# Substitutions in a minibinder against DasR

The target is the HTH-type transcriptional repressor DasR from Lactobacillus helveticus.

Target sequence: MEGEGKEISTKNISLKLCKPEKEIALQLNLTPNDQAYELIRLRLADGKPLVYNRTYLPEKIFSNLILEDLNQGTLYGILKKKYHQISVLAFEDVQAVNLTKEEANLLHVKENTASLKINRKAINDKNIPIEFTQALARGDKFVYRSKQYNE

Starting binder sequence: GNMTIEEIRAELEKVKAENEALAEEMAATEIKGEFTDEQEALLEKSIGFWIRGVRLYKELKKIPGAPPELKEEILANMEENQAVREAFYKKQ

Predicted complex (target, then binder):
């Protein structure tokens, strides 16, 4: 148990170094010669898939990232503790989608299940993108929650 | 430290003008294979303008009641800047 009354967990499925697609490189302000870690994670509620996350992290910022570190703490905890990177701003897009067969298999739901596609770009205190995540969240179980403050 | 609305507008106009000049230069650039050092420098300059946009966005958020159209102008400039880099990558 994760120390809470709720059984929320994260499964780190894979971590690999790659040359990301140009769209991803663009989001992270990388050049085509730069590499990124691709981190696949599954967020579970009571052991059932809730959110599938594909996360990209620039290698030039996060050199020597290993899966073992991520199994010992939260992603942002490791980014802060090992790499001194703190997210202070994020840009986020949320779209309603019908899942393709492949996407539905990732979440153990039927094809065309209503879902949320969430793209999130995290920015550090030097205004540099440090993390870009493409998430698919079950629309029948996941609640997207946002707080907005008047400034 | 903190910027005024007038300072944010002035800096935004500078960044917009610089983005436009760079966009013309990048559009005229011929790409063959891997980027040369000069082409990498164009990308780094473009990225720097995007970073200046983030700074303006953050400064604007510190100001209660700031004009919503100014926020949209900053974000639109950042989107245009990114689109120029996207087109540049596609030349490769």
């Amino acid at each position: 148990m994760e120390g809470e009354g709720k059984e929320i967990s994260t499964k780190n499925i894979s971590l690999k170094l790659c040359k990301p697609e140009k769209e991803i490189a663009l989001q992270l302000n990388l050049t085509p010669n730069d590499q990124a870690y691709e981190l696949i994670r599954l967020r579970l509620a009571d052991g059932k898939p809730l959110v599938y996350n594909r996360t990209y992290l620039p290698e030039k910022i996060f050199s020597n990232l290993i899966l073992e570190d991520l199994n010992q703490g939260t992603l942002y905890g490791i980014l802060k503790k090992k790499y001194h990177q703190i997210s202070v701003l994020a840009f986020e897009d949320v779209q309603a989608v019908n899942l393709t067969k492949e996407e539905a298999n990732l979440l153990h739901v039927k094809e065309n299940t209503a879902s949320l596609k969430i793209n999130r770009k995290a920015i550090n205190d030097k205004n540099i993108p440090i993390e870009f995540t493409q998430a698919l969240a079950r629309g029948d179980k996941f609640v997207y929650r946002s707080k907005q403050y008047n400034e | 430290g903190n910027m005024t609305i007038e300072e944010i507008r002035a800096e935004l106009e500078k960044v917009k003008a610089e983005n436009e000049a760079l966009a013309e230069e990048m559009a005229a650039t011929e790409i063959k294979g891997e980027f040369t050092d000069e082409q990498e420098a164009l990308l780094e300059k473009s990225i720097g303008f995007w970073i200046r946009g983030v700074r303006l966005y953050k400064e604007l958020k510190k100001i209660p009641g700031a004009p919503p159209e100014l926020k949209e102008e900053i974000l639109a400039n950042m989107e245009e800047n990114q689109a120029v880099r996207e087109a540049f990558y596609k030349k490769q």

All structures and binding effects described here are computed, and would need to be confirmed by experiment.

## Tyr57 to Arg

With Tyr57 to Arg in the binder, the modelled complex appears far less stable than that of the starting design. Tyr57, in helix 2, lies against target Leu89 and Phe91, whereas the arginine variant cannot be placed reliably on the target. These hydrophobic partners probably suit an aromatic ring better than a charged group. The tyrosine is retained.

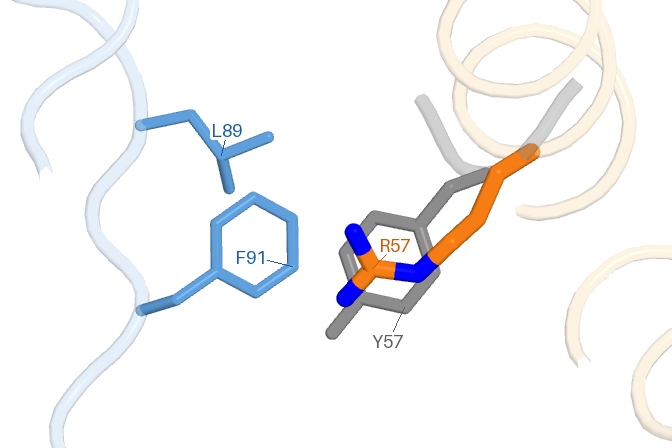
Tyr57 to Arg near target Leu89 and Phe91, with the old side chain in gray, the new one in orange and target residues in blue. Only one of the repeated predictions is pictured each time, with dashes for its possible hydrogen bonds; the text goes by what most predictions agree on, which may be fewer bonds.

## Ile47 to Leu

For the Ile47 to Leu variant, the predicted result is a large loss of binding relative to the starting design. Ile47, in helix 2, rests against target Asn29, and with leucine the binding arrangement becomes uncertain. Since both side chains have similar size and hydrophobicity, the position of the branch may be what matters. Ile47 stays.

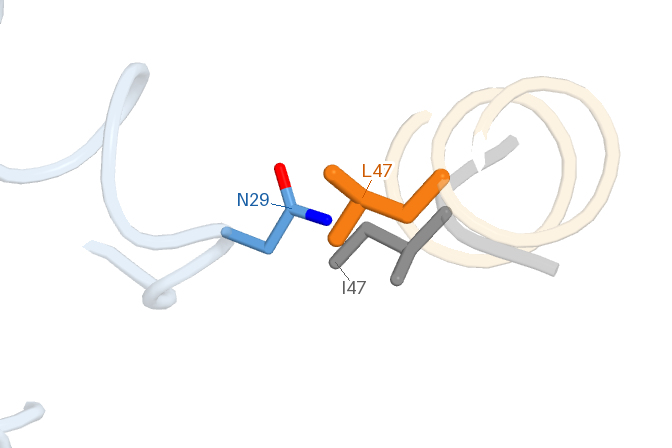
Ile47 to Leu beside target Asn29.

## Trp50 to Tyr

Introducing Trp50 to Tyr into helix 2 leaves the binder's predicted affinity about the same. Tryptophan covers target Lys121, Ile123 and Pro129, while the smaller tyrosine forms a hydrogen bond to Lys121 instead. The polar interaction may compensate for the lost packing. With no clear gain, the substitution is not carried forward.

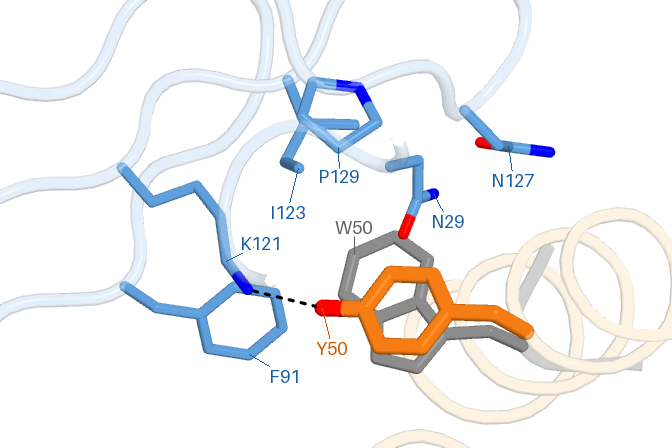
Trp50 to Tyr among target residues including Lys121, Ile123 and Pro129.

## Leu75 to Ile and Gln92 to Asn

In terms of predicted binding, Leu75 to Ile with Gln92 to Asn is a step backward from the starting design. Position 75, in helix 3, only grazes target Phe91 with either side chain. The binder's terminal Gln92 brushes target Lys22 and Pro32, while the shorter asparagine makes no lasting contact. These small differences do not clearly explain the loss, and neither substitution is kept.

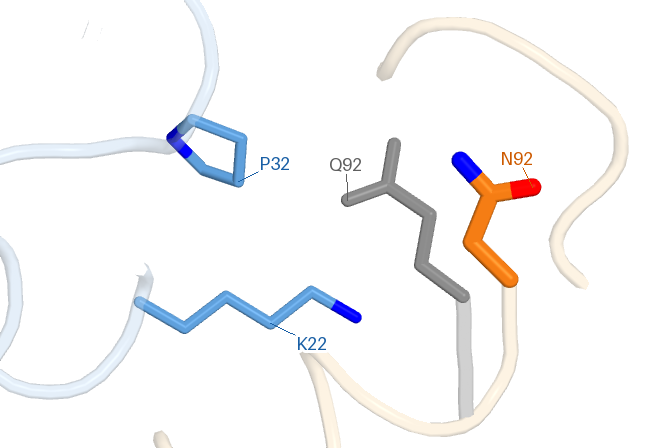
Gln92 to Asn near target Lys22 and Pro32.

## Glu40 to Ser and Arg85 to Phe

Carrying Glu40 to Ser and Arg85 to Phe, the complex is predicted to be far less stable than that of the starting design. In helix 2, Glu40 lies against target Thr31, whereas serine only skims Asn33. In helix 3, phenylalanine trades the hydrogen bond from Arg85 to target Asn29 for packing against Leu26.

The changes spread further. Binder Tyr89 now leans on target Lys22, but loses its hydrogen bonds to Lys22 and Leu30 and its contact with Leu26. New packing by binder Leu43 on target Pro32 and binder Ile51 on target Asn127 apparently does not compensate. The effects of the two substitutions cannot be separated, and both are discarded.

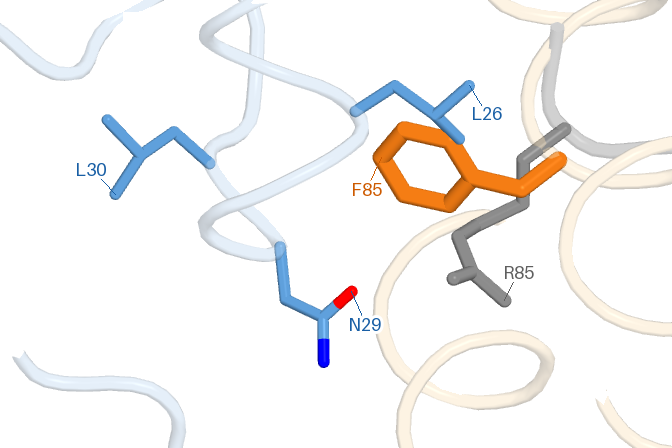
Arg85 to Phe with target Leu26, Asn29 and Leu30.

## Lys61 to Ile

Computed binding for the Lys61 to Ile variant is on a par with the starting design. Lys61, in helix 2, makes only marginal contact with target Glu151, and isoleucine has no consistent partner. The opposite charges of lysine and glutamate therefore seem to contribute little here. The design is left unchanged.

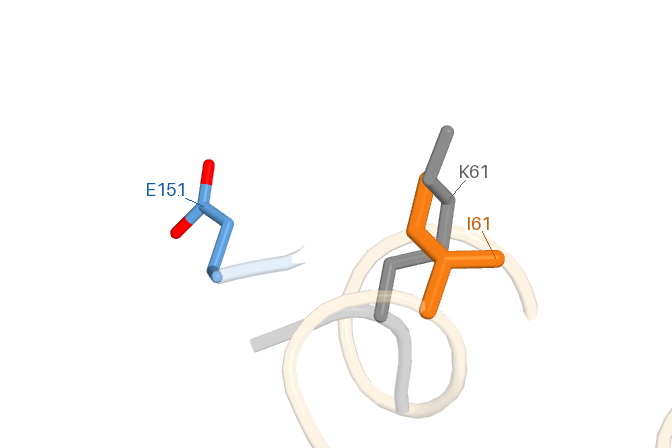
Lys61 to Ile near target Glu151.

## Lys61 to Tyr

Introducing Lys61 to Tyr roughly preserves the predicted affinity. The ring settles against target Glu151, which lysine scarcely reaches, and binder Ile51 gains packing against target Asn127. Added contact thus need not improve a design, and the starting sequence remains the best design so far.

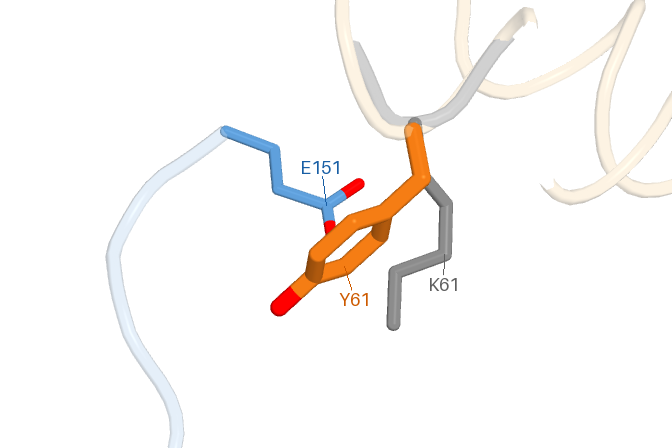
Lys61 to Tyr near target Glu151.

## Lys61 to Gln and Leu75 to Ser

For modelled binding, Lys61 to Gln with Leu75 to Ser is a large step backward. Position 61 exchanges a faint contact with target Glu151 for one with Leu89, and serine gives up the light touch of Leu75 on target Phe91. Since position 61 tolerates other changes, the loss of a hydrophobic, helix-favoring leucine is a plausible cause, although no variant isolates it. Neither substitution is adopted.

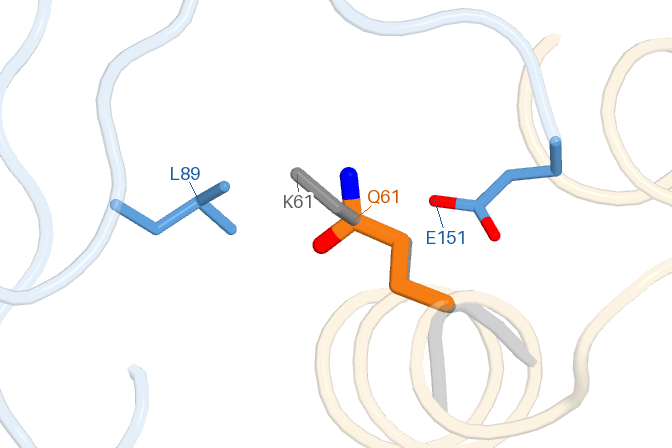
Lys61 to Gln with target Leu89 and Glu151.

## Trp50 to Phe and Lys61 to Glu

With Trp50 to Phe and Lys61 to Glu, the modelled complex appears far less stable than that of the best design so far. Its geometry is too uncertain to assign new contacts. Phenylalanine offers target Lys121, Ile123 and Pro129 less surface than tryptophan and lacks the hydroxyl of tyrosine, while glutamate might repel target Glu151. Either could contribute, and both are set aside.

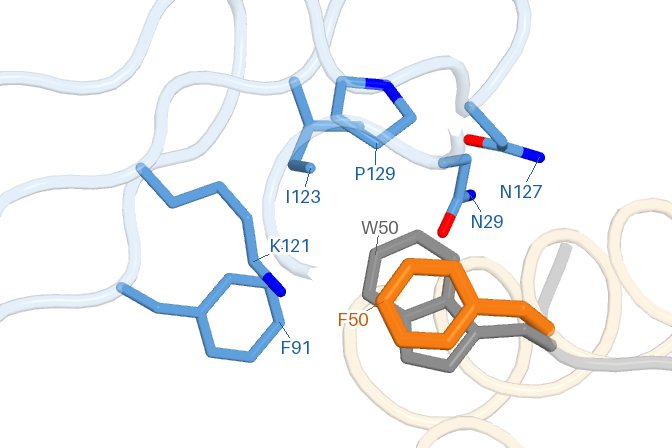
Trp50 to Phe among target residues including Lys121, Ile123 and Pro129.

## Gln82 to Met and Glu86 to Lys

For the variant combining Gln82 to Met and Glu86 to Lys, the result is a predicted gain in binding over the starting design. Both helix 3 positions remain against target Leu26. Methionine also reaches target Gln27, and lysine forms a salt bridge with target Glu23, whose charge the original glutamate shares. More hydrophobic packing and better charge pairing may both help, but their shares are unknown. This becomes the best design so far, and both substitutions are carried forward.

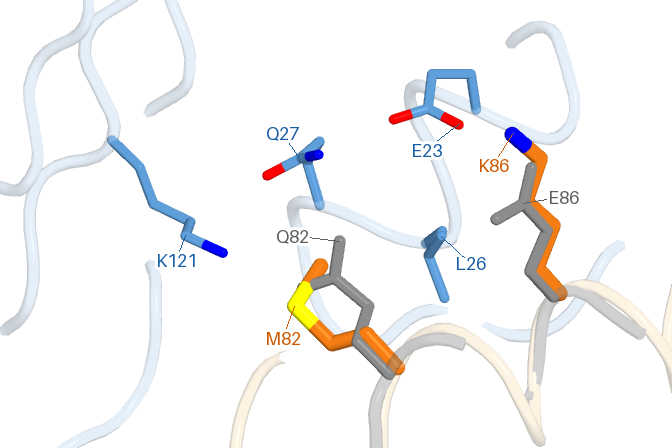
Gln82 to Met and Glu86 to Lys with target Glu23, Leu26, Gln27 and Lys121.

## Ile51 to Leu and Arg85 to Glu

Introducing Ile51 to Leu and Arg85 to Glu into this new design sharply lowers its predicted affinity. Beforehand, Ile51 in helix 2 sits loosely by target Asn29, Lys126, Asn127 and Ile128, while Arg85 lies along target Leu26 and hydrogen-bonds to Asn29. The variant has no dependable binding geometry. A shorter, oppositely charged residue at 85 may forfeit those interactions, though leucine could also contribute. Neither is retained.

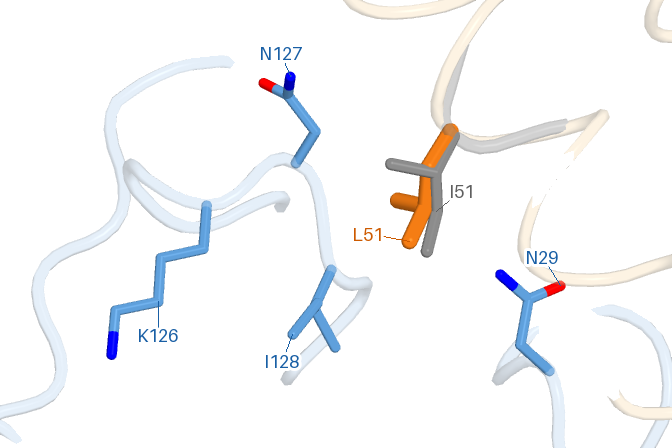
Ile51 to Leu, with the variant laid onto the earlier design's pose, near target Asn29, Lys126, Asn127 and Ile128.

## Ile51 to Phe

In terms of computed binding, Ile51 to Phe is a major setback from the best design so far. The ring presses against target Asn127 and Ile128, which isoleucine touches only lightly, so the contacts alone do not explain the loss. A bulky, rigid side chain may be hard to accommodate beside this target loop. Ile51 is kept.

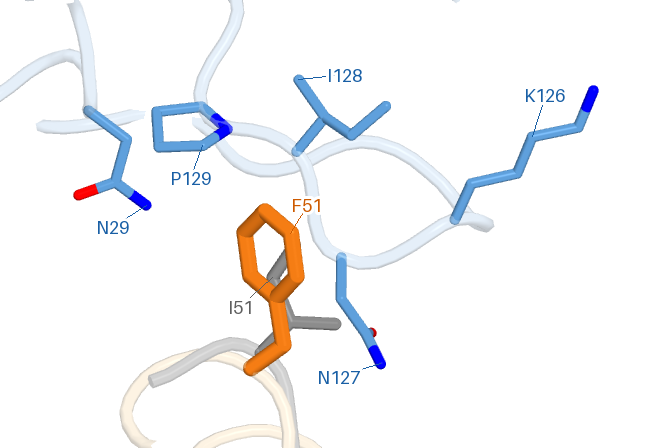
Ile51 to Phe beside target Asn29, Lys126, Asn127, Ile128 and Pro129.

## Phe35 to Asp

Carrying Phe35 to Asp, the complex is expected to be much less stable than that of the best design so far. Phe35, in a binder loop, rests on target Pro32, whereas aspartate finds no persistent partner. Aromatic rings pair well with proline, and a small charged group probably cannot replace that interaction. Phe35 remains.

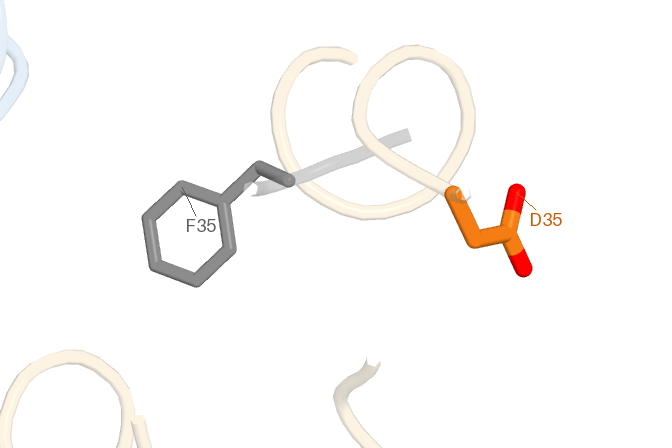
Phe35 to Asp, with the old binder laid onto the new pose and no target residue close enough to be drawn.

## Tyr89 to Leu

Modelled binding for the Tyr89 to Leu variant shows a large loss relative to the best design so far. Tyr89, in helix 3, contacts target Leu26 and Pro32, makes a backbone hydrogen bond to Lys22, and hydrogen-bonds to the backbone of Leu30. Leucine preserves only the Pro32 contact, suggesting that hydrophobicity is insufficient without the ring's reach and its hydroxyl. The substitution is rejected.

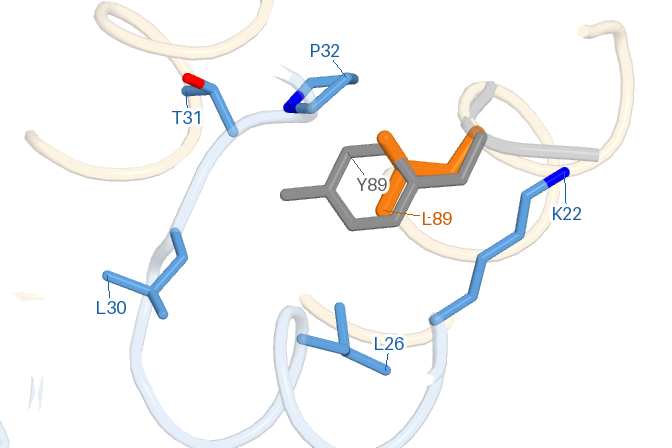
Tyr89 to Leu with target Lys22, Leu26, Leu30, Thr31 and Pro32.

## Arg85 to Ile

Introducing Arg85 to Ile greatly lowers the predicted affinity. Arginine contacts target Leu26 and hydrogen-bonds to Asn29, while the isoleucine variant yields no trustworthy placement. Isoleucine is shorter and has no side-chain hydrogen-bond donor. The phenylalanine and glutamate tried in paired variants also lack one, consistent with a role for the Asn29 bond. Arg85 stays.

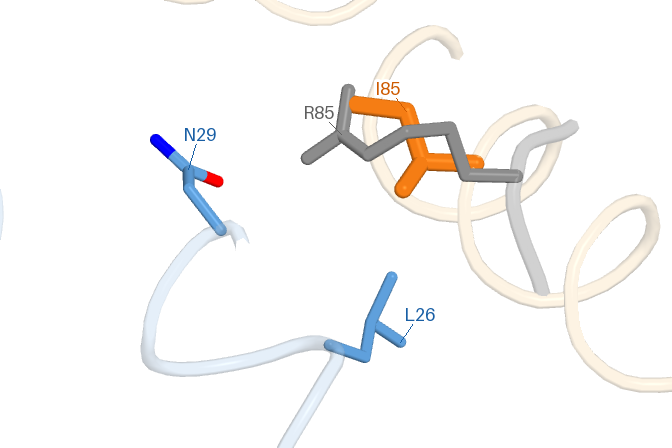
Arg85 to Ile, with the variant laid onto the earlier design's pose, near target Leu26 and Asn29.

## Met78 to Thr

For predicted binding, Met78 to Thr is a step backward from the best design so far. Methionine extends from helix 3 to target Phe91, whereas threonine maintains no contact with the target. The shorter, more polar side chain probably leaves part of that ring uncovered. Met78 is retained.

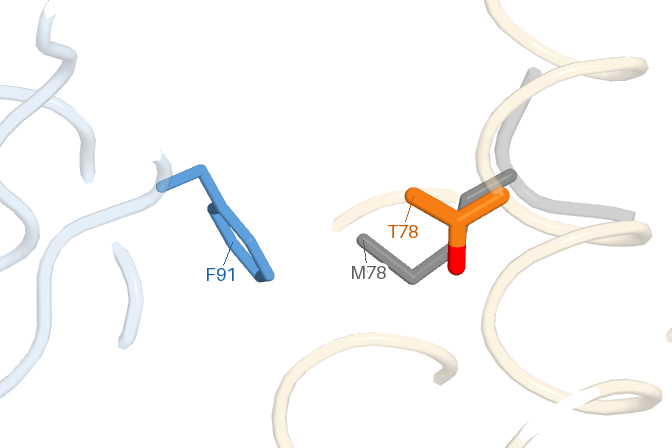
Met78 to Thr near target Phe91.

## Lys58 to Arg

With Lys58 to Arg, the modelled complex appears more stable than that of the best design so far. This helix 2 position keeps its packing against target Leu89 and its hydrogen bond to Asn127, and adds a hydrogen bond to the backbone of Asp125. The broad guanidinium group probably engages this target loop more fully than the amine of lysine does. The substitution is kept.

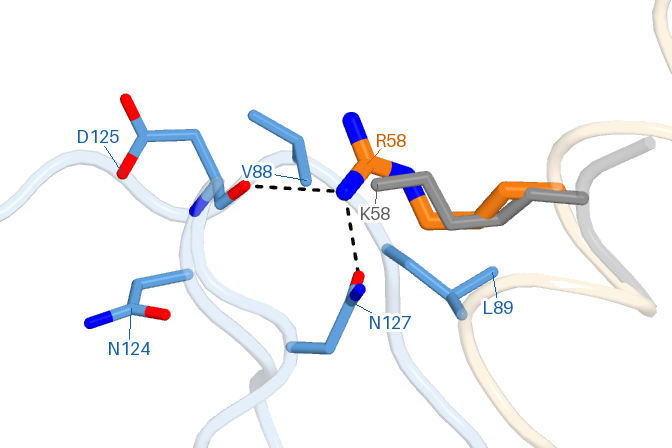
Lys58 to Arg with target Val88, Leu89, Asn124, Asp125 and Asn127.

## Lys58 to Arg, Gln82 to Met and Glu86 to Lys together

The best design overall combines Lys58 to Arg, Gln82 to Met and Glu86 to Lys. It is predicted to bind far better than the starting design, with a confidently modelled interface.

Final binder sequence: GNMTIEEIRAELEKVKAENEALAEEMAATEIKGEFTDEQEALLEKSIGFWIRGVRLYRELKKIPGAPPELKEEILANMEENMAVRKAFYKKQ

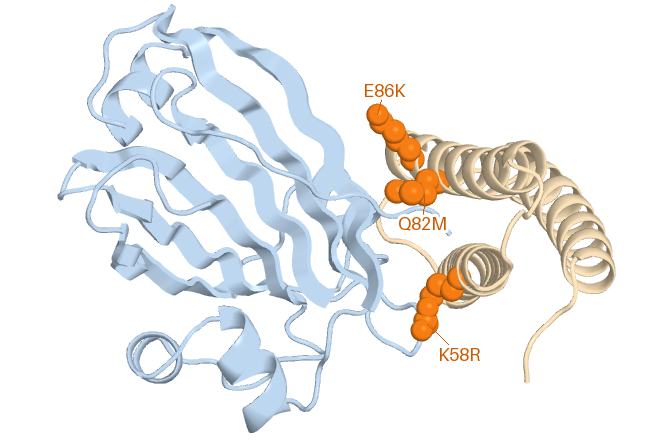
The whole final complex, with the target in pale blue, the binder in pale orange and side chains that differ from the start as orange spheres.

Along the target helix and loop from Lys22 to Pro32, the predictions favor packing combined with specific polar interactions. Binder Met82 and Lys86, supported only as a pair, cover target Leu26 and place a positive charge by Glu23. Binder position 85 favors a long hydrogen-bond donor, arginine, for target Asn29, and position 89 favors tyrosine, which offers both a ring and a hydroxyl. Binder Phe35 supplies an aromatic face for target Pro32, and Ile47 a branched shape against Asn29.

Around target Leu89 and Phe91, the predictions favor aromatic or hydrophobic side chains, provided by binder Tyr57, Met78 and probably Leu75. The target stretch from Lys121 to Pro129 is best met by tryptophan or tyrosine at binder position 50 and arginine at 58, with Ile51 and the untested Val54 lying against target Asn127. Binder position 61 accepts isoleucine or tyrosine without predicted benefit.

The predictions argue against charged replacements for the rings at binder positions 35 and 57, shorter side chains at 78, 85 and 89, and aromatic bulk at 51. Even leucine for isoleucine at 47 is disfavored, which suggests that this target is as sensitive to side-chain shape as to chemical class.